User: I have a 63-residue minibinder for a STAS domain-containing protein from Pseudonocardia.
Target: MPPATPDPSPHDGDGLRFTDVSGVASRPGALARAPLSASEQLLRLCGDVDGPEATAFVDAGTDVLDGGADLVVDLRPVTFLGSRAISALLRVHHHAEASERRMRVVVDRSGHVVMRPLTLTHVDTTLNLVDAPDAPAAQP
Starting design: PSLYKKMLKRKEYSEEQQQILPLIDVILENKGKEVTEEQVEEAFKKFGDDFENVFEYIFEILQ

Backbone model:
């Protein structure tokens, strides 16, 4: 008599539920996923985002895009954006282009935690950065 | 193996330099090109902790 499989993706009203993604001997980060509209899914990252968080993000991001939705990535709650996270952003961005989908990345342009590594690497010119999850993306 | 891991094994770098070295590997992986440890060292020598100019020097090498 096996028990019923638990719901893998509970959503609690308007709030986001973060799943901790443990890193080895590092500050943990977390990832949340929620629908943003009929055609867009939100992925929000918080905390210390590097290796394990980057892997979780790639898995979730490609799943969104392969499911036929556009992706909005919210980095505003990030406290550290590591190099593997930046590579993961690029990887999912290129996946979106290959899938003819859009990926928008929400940043706090007044802060340095996310913007400095993005500007140093010129990744800020590759990604479609926006100020809010519902803001219009730059048009091609 | 990654350039920053090889460099960290050979020398000590400032805490700020250690934080930005992995970002150089992001650039190299994305561009599919290489720079040498010596070229990165020359950028640090020329620009010190002015990492914006360190990275621009590296981008000019990759052109």
């Amino acid at each position: 008599m096996p028990p019923a499989t638990p719901d893998p993706s509970p959503h609690d009203g308007d709030g986001l539920r973060f799943t901790d993604v443990s890193g080895v001997a590092s500050r943990p980060g977390a990832l949340a996923r929620a629908p943003l509209s009929a055609s867009e899914q939100l992925l929000r990252l918080c905390g210390d985002v590097d290796g394990p968080e980057a892997t979780a993000f790639v898995d979730a991001g490609t799943d969104v895009l392969d499911g036929g939705a556009d992706l909005v990535v919210d980095l505003r709650p990030v406290t550290f954006l590591g190099s593997r996270a930046i590579s993961a952003l690029l990887r999912v961005h290129h996946h979106a282009e290959a899938s003819e989908r859009r990926m928008r990345v929400v940043v706090d342009r007044s802060g340095h935690v996310v913007m400095r590594p993005l500007t140093l690497t010129h990744v800020d010119t590759t990604l479609n950065l926006v100020d809010a999850p519902d803001a219009p993306a730059a048009q091609p | 193996p990654s350039l920053y891991k090889k460099m960290l094994k050979r020398k000590e770098y400032s805490e700020e330099q250690q934080q930005i070295l992995p970002l150089i590997d992001v650039i190299l992986e994305n561009k599919g090109k290489e720079v040498t440890e010596e070229q990165v060292e020359e950028a640090f020598k020329k620009f010190g902790d002015d990492f914006e100019n360190v990275f621009e020097y590296i981008f000019e090498i990759l052109q």
How does it sit?

Expert: It binds through its second and fourth helices. From helix 2, L23 rests against the target's S83, P117 and T121, V26 against S83 and I86, I27 against T121, and N30 against L90. From helix 4, E52 and F55 meet the target's L120, F59 lies on T121 and H122, and E56 hydrogen-bonds to H122. In helix 1, K5 is near the target's like-charged R84. Every structure and outcome here is computed, with no affinity measured.

User: Call the best design so far the template, and make each binder edit on it. True or false: E56T/F59Q binds about as well as the template.

Expert: False; it is predicted to bind worse. The edits remove E56's hydrogen bond to the target's H122 and the ring covering T121 and H122. No reliable pose emerges, and either edit could be responsible.

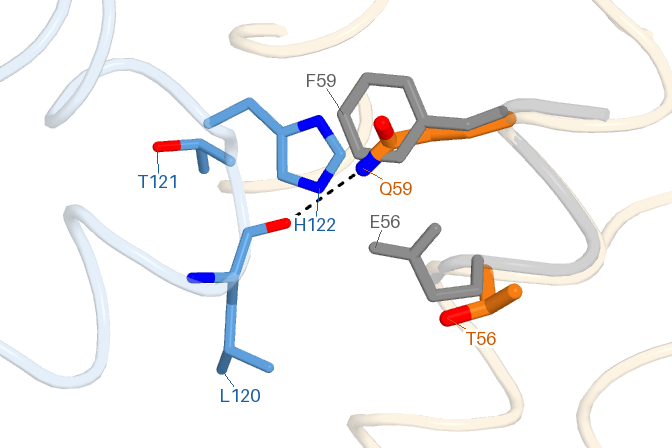
E56T/F59Q beside the target's L120, T121 and H122, with old side chains gray, new ones orange and target residues blue. Only one of the repeated predictions is pictured each time, with dashes for its possible hydrogen bonds; the text follows the consensus of the predictions, so the two can differ.

User: Is F47Y likely to gain or lose affinity?

Expert: Neither; predicted affinity holds, and the template stays. Position 47, in helix 3, makes no lasting target contact with either ring, so the added hydroxyl presumably finds no partner there.

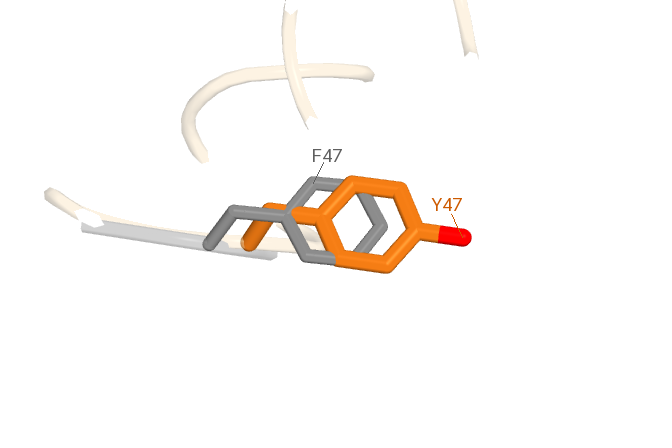
F47Y, with no target residue near enough to draw.

User: Might V26Y bind more poorly?

Expert: Yes, much poorer binding is expected. The compact valine fits against the target's S83 and I86, while the tyrosine design has no dependable pose. A large ring probably lacks room there.

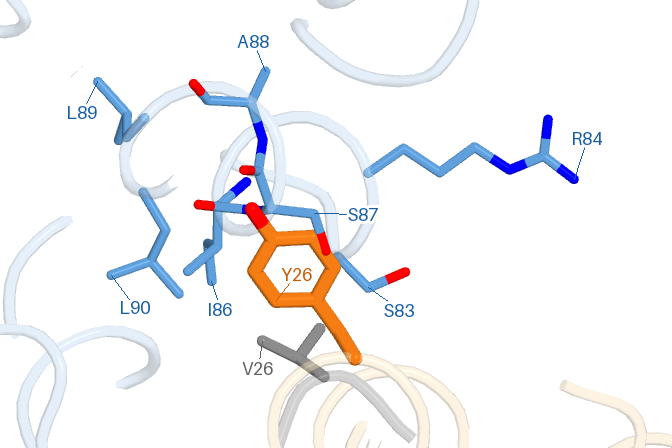
V26Y overlaid on the template's pose, near the target's S83, I86, S87 and L90.

User: Would P22L/F59N bind better or worse?

Expert: Far worse, by prediction, with no settled pose. P22, in helix 2, only grazes the target's S83. Leucine adds bulk there while asparagine replaces the ring on T121 and H122, and their effects can't be separated.

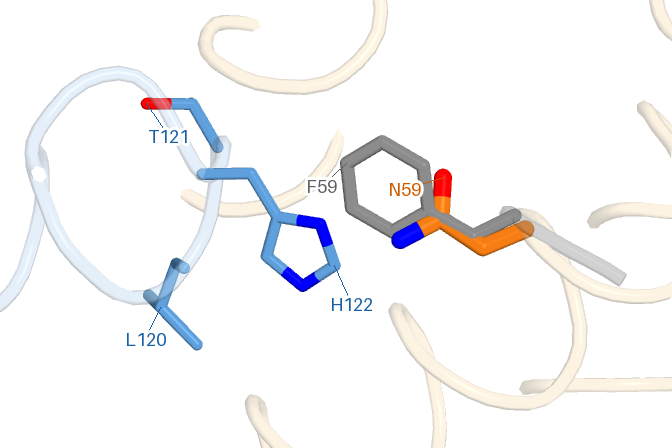
F59N overlaid on the template's pose, by the target's L120, T121 and H122.

User: Would you call P22L/F59M a stronger or weaker binder?

Expert: Much weaker in the model, again without a reliable pose. Keeping position 59 hydrophobic against the target's T121 and H122 doesn't rescue a design carrying L22.

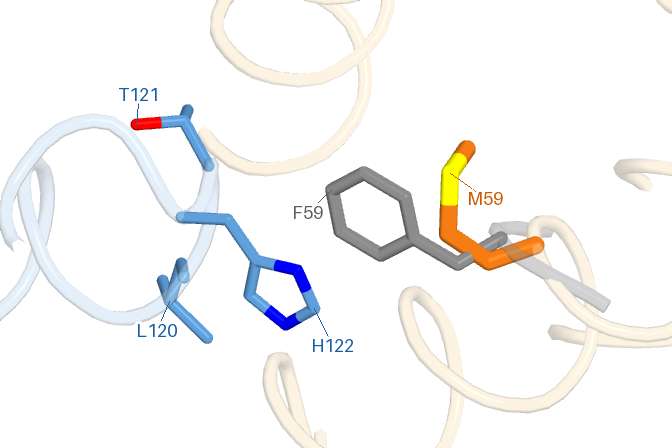
F59M overlaid on the template's pose, by the target's L120, T121 and H122.

User: Would P22V/F59M help or hurt?

Expert: It is predicted to hurt badly, leaving the pose uncertain. Valine is smaller than leucine, but its branch may still crowd the target's S83. The loss of F59's ring is also a suspect.

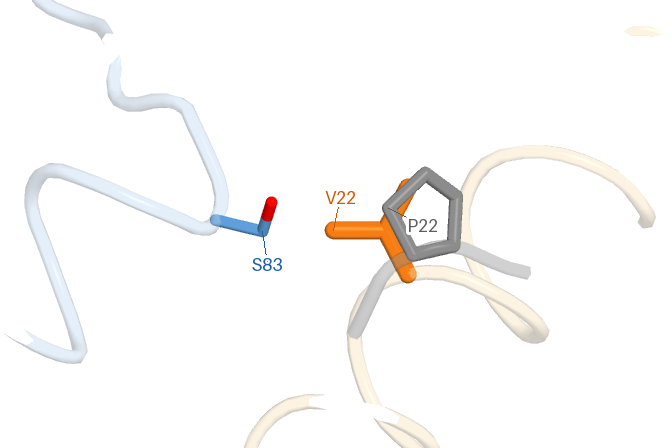
P22V overlaid on the template's pose, by the target's S83.

User: My claim is that P22V/L23Y and the template bind about equally. True?

Expert: False; predicted binding is far worse, with no trustworthy pose. F59 is intact this time, so changes in helix 2 suffice. L23 nestles among the target's S83, P117 and T121, where tyrosine may be too large, though V22 could also be to blame.

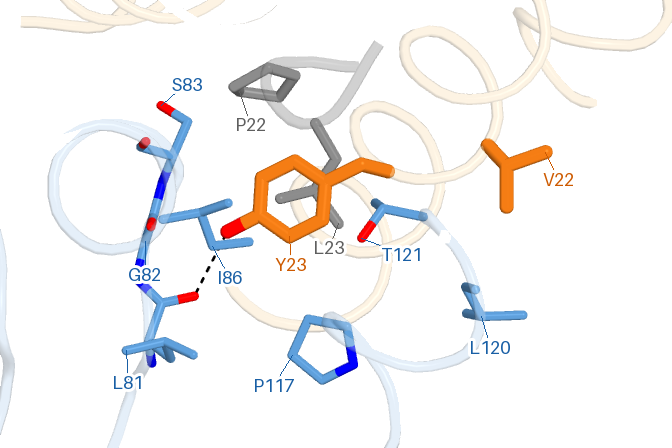
P22V/L23Y near the target's S83, I86, P117, L120 and T121.

User: Should E15P/F59S gain or lose affinity?

Expert: It is predicted to gain, and becomes the template. S59 trades ring packing for a hydrogen bond to the target's H122. Helix 2 also engages further: I27 packs against H122, K31 hydrogen-bonds to it, and N30 bonds to T121's backbone. The small serine may let helix 2 settle closer. Position 15 has no steady target contact before or after, but proline could affect that helix's start, so neither edit gets sole credit.

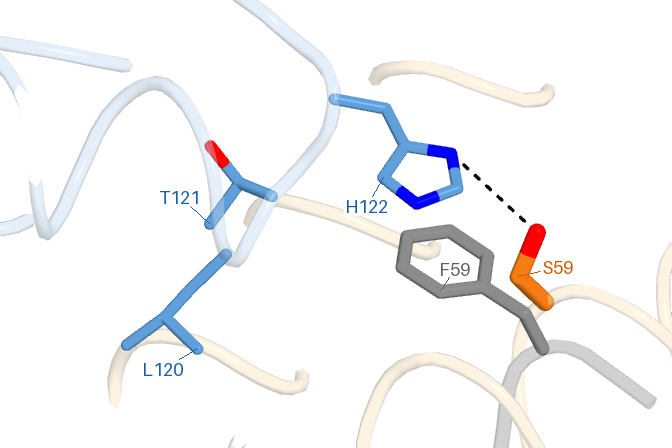
F59S by the target's L120, T121 and H122.

User: Would you expect poorer binding from I27L/S59Y?

Expert: No; it is predicted to bind far better, and both edits are carried forward. L27 touches the target's T121 and H122, as isoleucine does. Y59 packs against H122, while the hydrogen bonds from S59 and K31 to that histidine disappear. Leucine's shape and an aromatic ring may together enclose H122 more snugly.

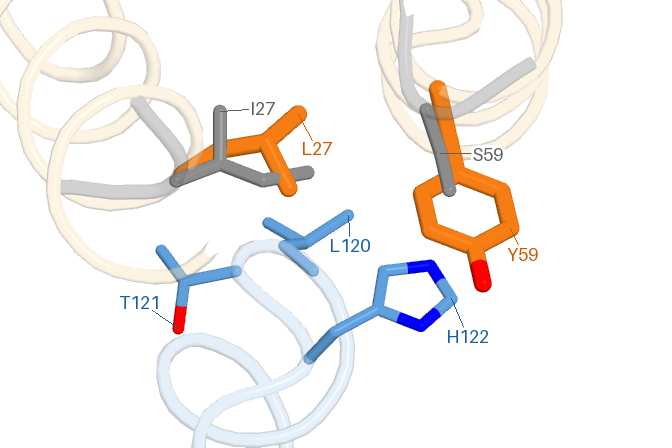
I27L/S59Y by the target's L120, T121 and H122.

User: Is L27K/F55I better or worse than this template?

Expert: Far worse, as modelled, and no clear pose forms. Lysine brings a charge to where L27 meets the target's T121 and H122, and isoleucine removes the ring on L120. Both plausibly weaken nonpolar packing.

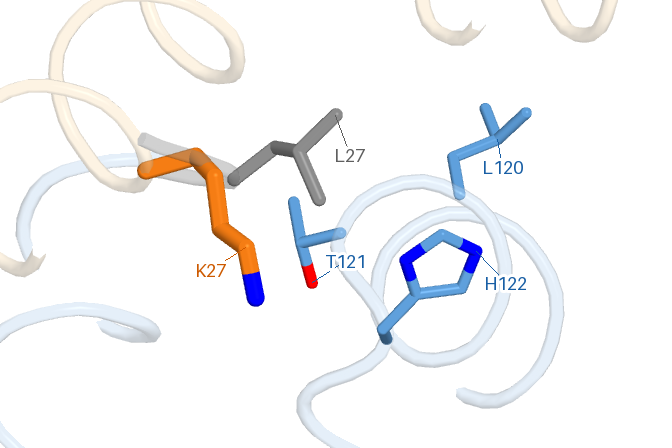
L27K by the target's L120, T121 and H122.

User: Does P22Q/E29W make a stronger or weaker binder?

Expert: A much weaker one is predicted. Q22 gains a hydrogen bond to the target's S83. In this template, helix 2's E29 packs against S87 and L90 and hydrogen-bonds to S87; tryptophan keeps only the packing. The pose shifts, suggesting that the larger side chains fit only by displacing the binder.

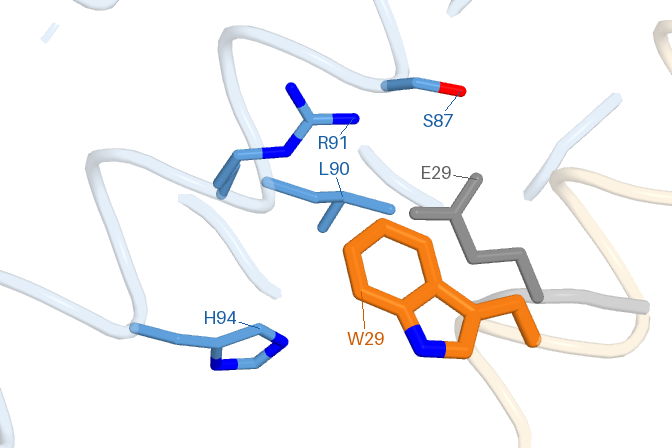
E29W near the target's S87, L90, R91 and H94.

User: Does F55I alone help or hurt?

Expert: It hurts predicted binding. I55 still touches the target's L120, but the binder's L23 loses contact with P117. Phenylalanine's broad face probably covers L120 better than a shorter, branched side chain.

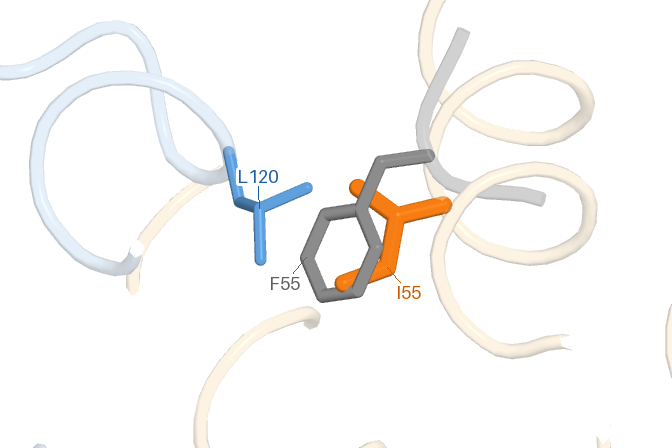
F55I by the target's L120.

User: True or false: P22N/Y59K roughly matches the template.

Expert: False; it is expected to bind far worse. N22 presses against the target's S83, and K59 packs against H122 and hydrogen-bonds to L120's backbone. However, L23 leaves P117, and E29 stops packing against S87 and L90. The new contacts may come at the cost of helix 2's seating.

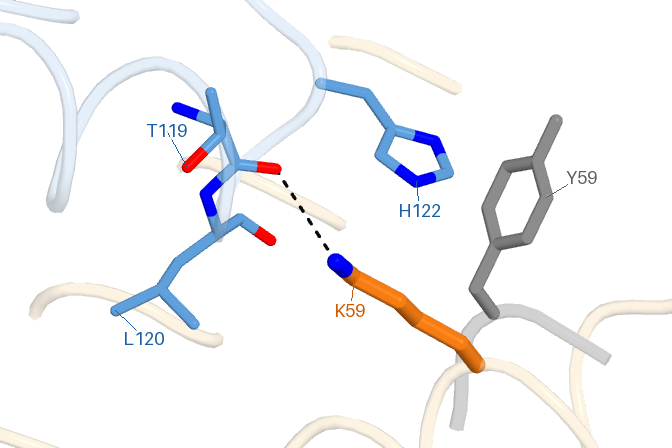
Y59K by the target's T119, L120 and H122.

User: Is affinity likely to rise or fall with P22L/Y59L?

Expert: The prediction is a steep fall, without a credible pose. The ring on the target's H122 is gone, and there is more bulk beside S83. Every design enlarging or branching position 22 so far fares badly, although always alongside another edit.

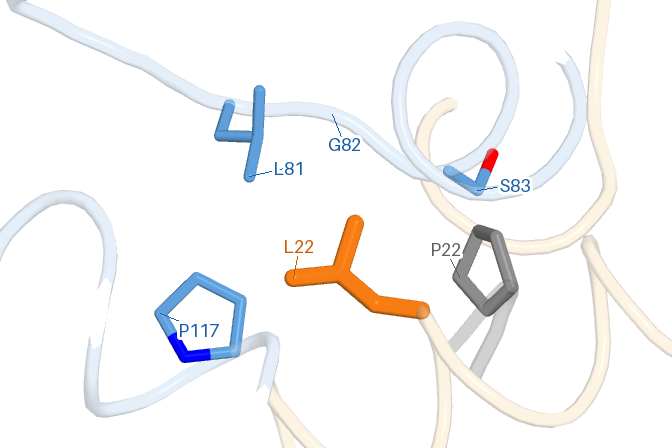
P22L near the target's L81, G82, S83 and P117.

User: Might E29M/F55L bind more poorly?

Expert: Yes, poorer binding is predicted. M29 keeps the packing on the target's S87 and L90 but loses the hydrogen bond, and L55 still meets L120. L23's contact with P117 goes, as does the template's salt bridge from E52 to the target's R116. This fits a preference for a ring at 55, though M29 may contribute.

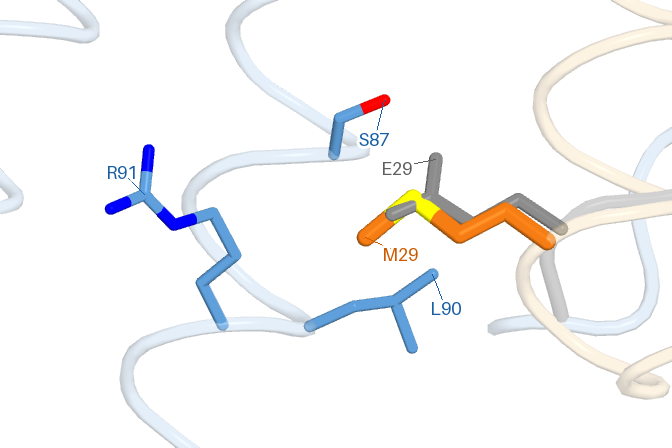
E29M near the target's S87, L90 and R91.

User: Would P22G bind better or worse?

Expert: Better, by prediction, and it becomes the template. Glycine, like proline, only brushes the target's S83. Y59 gains a hydrogen bond to L120's backbone, while packing is lost between L23 and P117, E29 and S87, and K31 and H122. Those contacts don't clearly explain the gain; removing proline may let the helix sit more comfortably.

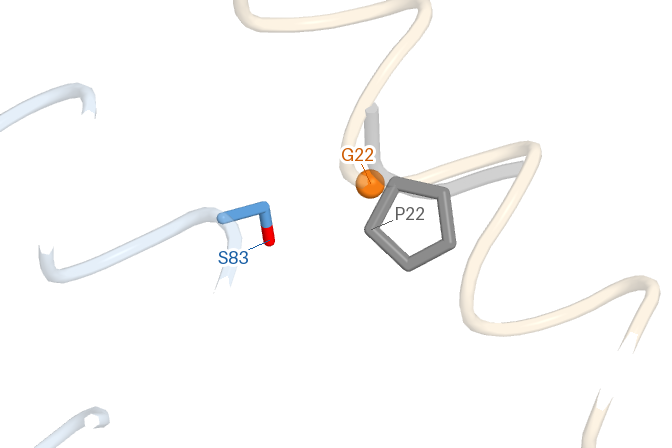
P22G by the target's S83.

User: Stronger or weaker with E29L/F51Q?

Expert: Neither; predicted binding is comparable, so the template stays. L29 gives up the hydrogen bond to the target's S87 and only skims S87 and L90. In helix 4, F51 grazes R116 and L120, whereas Q51 packs against L120. K31 regains H122, and E52 loses its salt bridge to R116. Gains and losses may cancel.

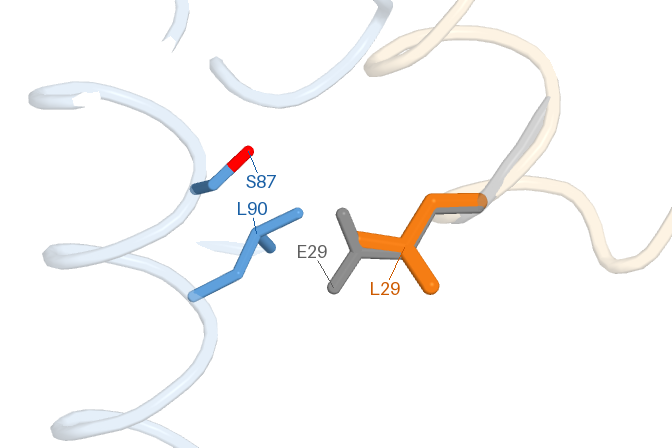
E29L by the target's S87 and L90.

User: Would L27I/F51S help or hurt?

Expert: It hurts greatly in the prediction. I27 keeps the target's T121 but loses H122, and S51 only brushes R116, no longer reaching L120. K31 now packs against and hydrogen-bonds to H122, without making up the difference. Leucine may fit better at 27, or serine may leave a gap at 51.

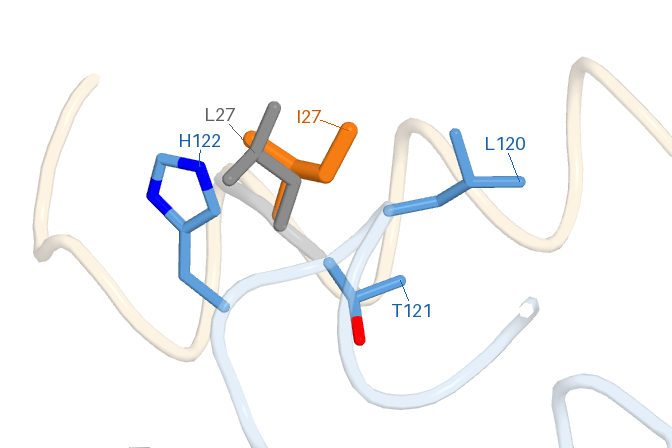
L27I by the target's L120, T121 and H122.

User: D49A binds about like the template: true or false?

Expert: True, as far as the prediction goes, and it isn't adopted. Position 49 lies in a binder loop with no sustained target contact as either residue, so its charge seems unimportant to the interface.

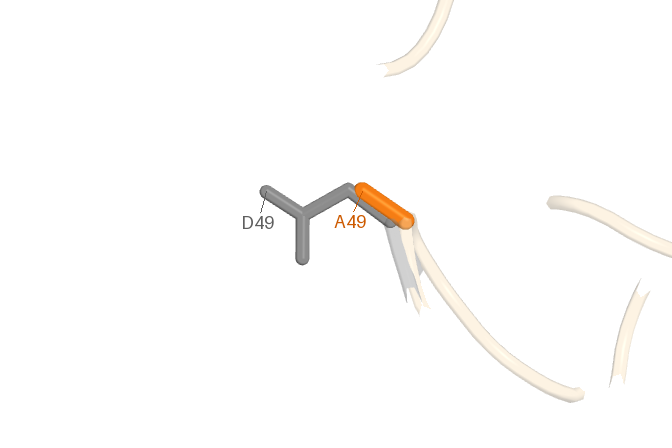
D49A, with no target residue near enough to draw.

User: Which design is best overall?

Expert: The one carrying E15P/P22G/I27L/F59Y relative to the start. It is predicted to bind far better than the starting design, with a confidently modelled interface.
Final design: PSLYKKMLKRKEYSPEQQQILGLIDVLLENKGKEVTEEQVEEAFKKFGDDFENVFEYIYEILQ

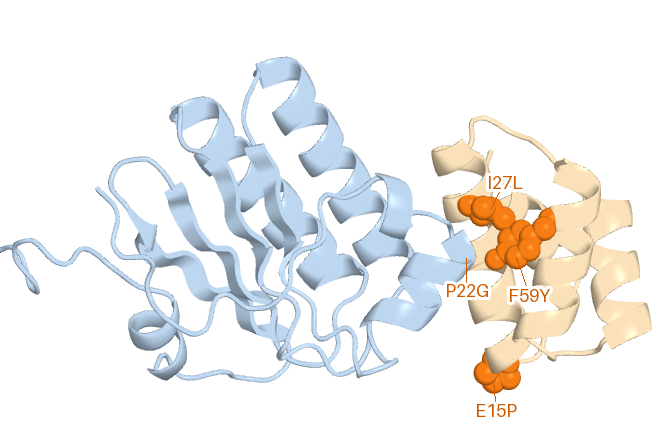
The final complex, with the target pale blue, the binder pale orange and side chains that differ from the start as orange spheres.

User: What does this target want from a binder?

Expert: The predictions favor close packing around the target's L120, T121 and H122. Binder F55 covers L120, L27 meets T121 and H122, and Y59 lies against H122 while hydrogen-bonding to L120's backbone. That suggests rings at 55 and 59 and leucine at 27, although serine at 59 also appears in an improved design.

Along the target's S83 to L90 helix, they favor compact side chains: glycine at 22, with L23 and V26 retained. Q19 adds packing against the target's F80.

Polar residues complete the modelled interface. N30 packs against the target's L90 and V123 and hydrogen-bonds to T126 and the backbones of T121 and H122, though no edit tests it. E29 bonds to S87 and E52 pairs with R116, yet one design loses both at little predicted cost.

The clearest things to avoid are a large ring at 26 and isoleucine at 55, each tested alone. Paired edits also caution against bulk at 22 or 23 and charge at 27. An added hydrogen bond is no assurance of better predicted binding when the surrounding fit suffers.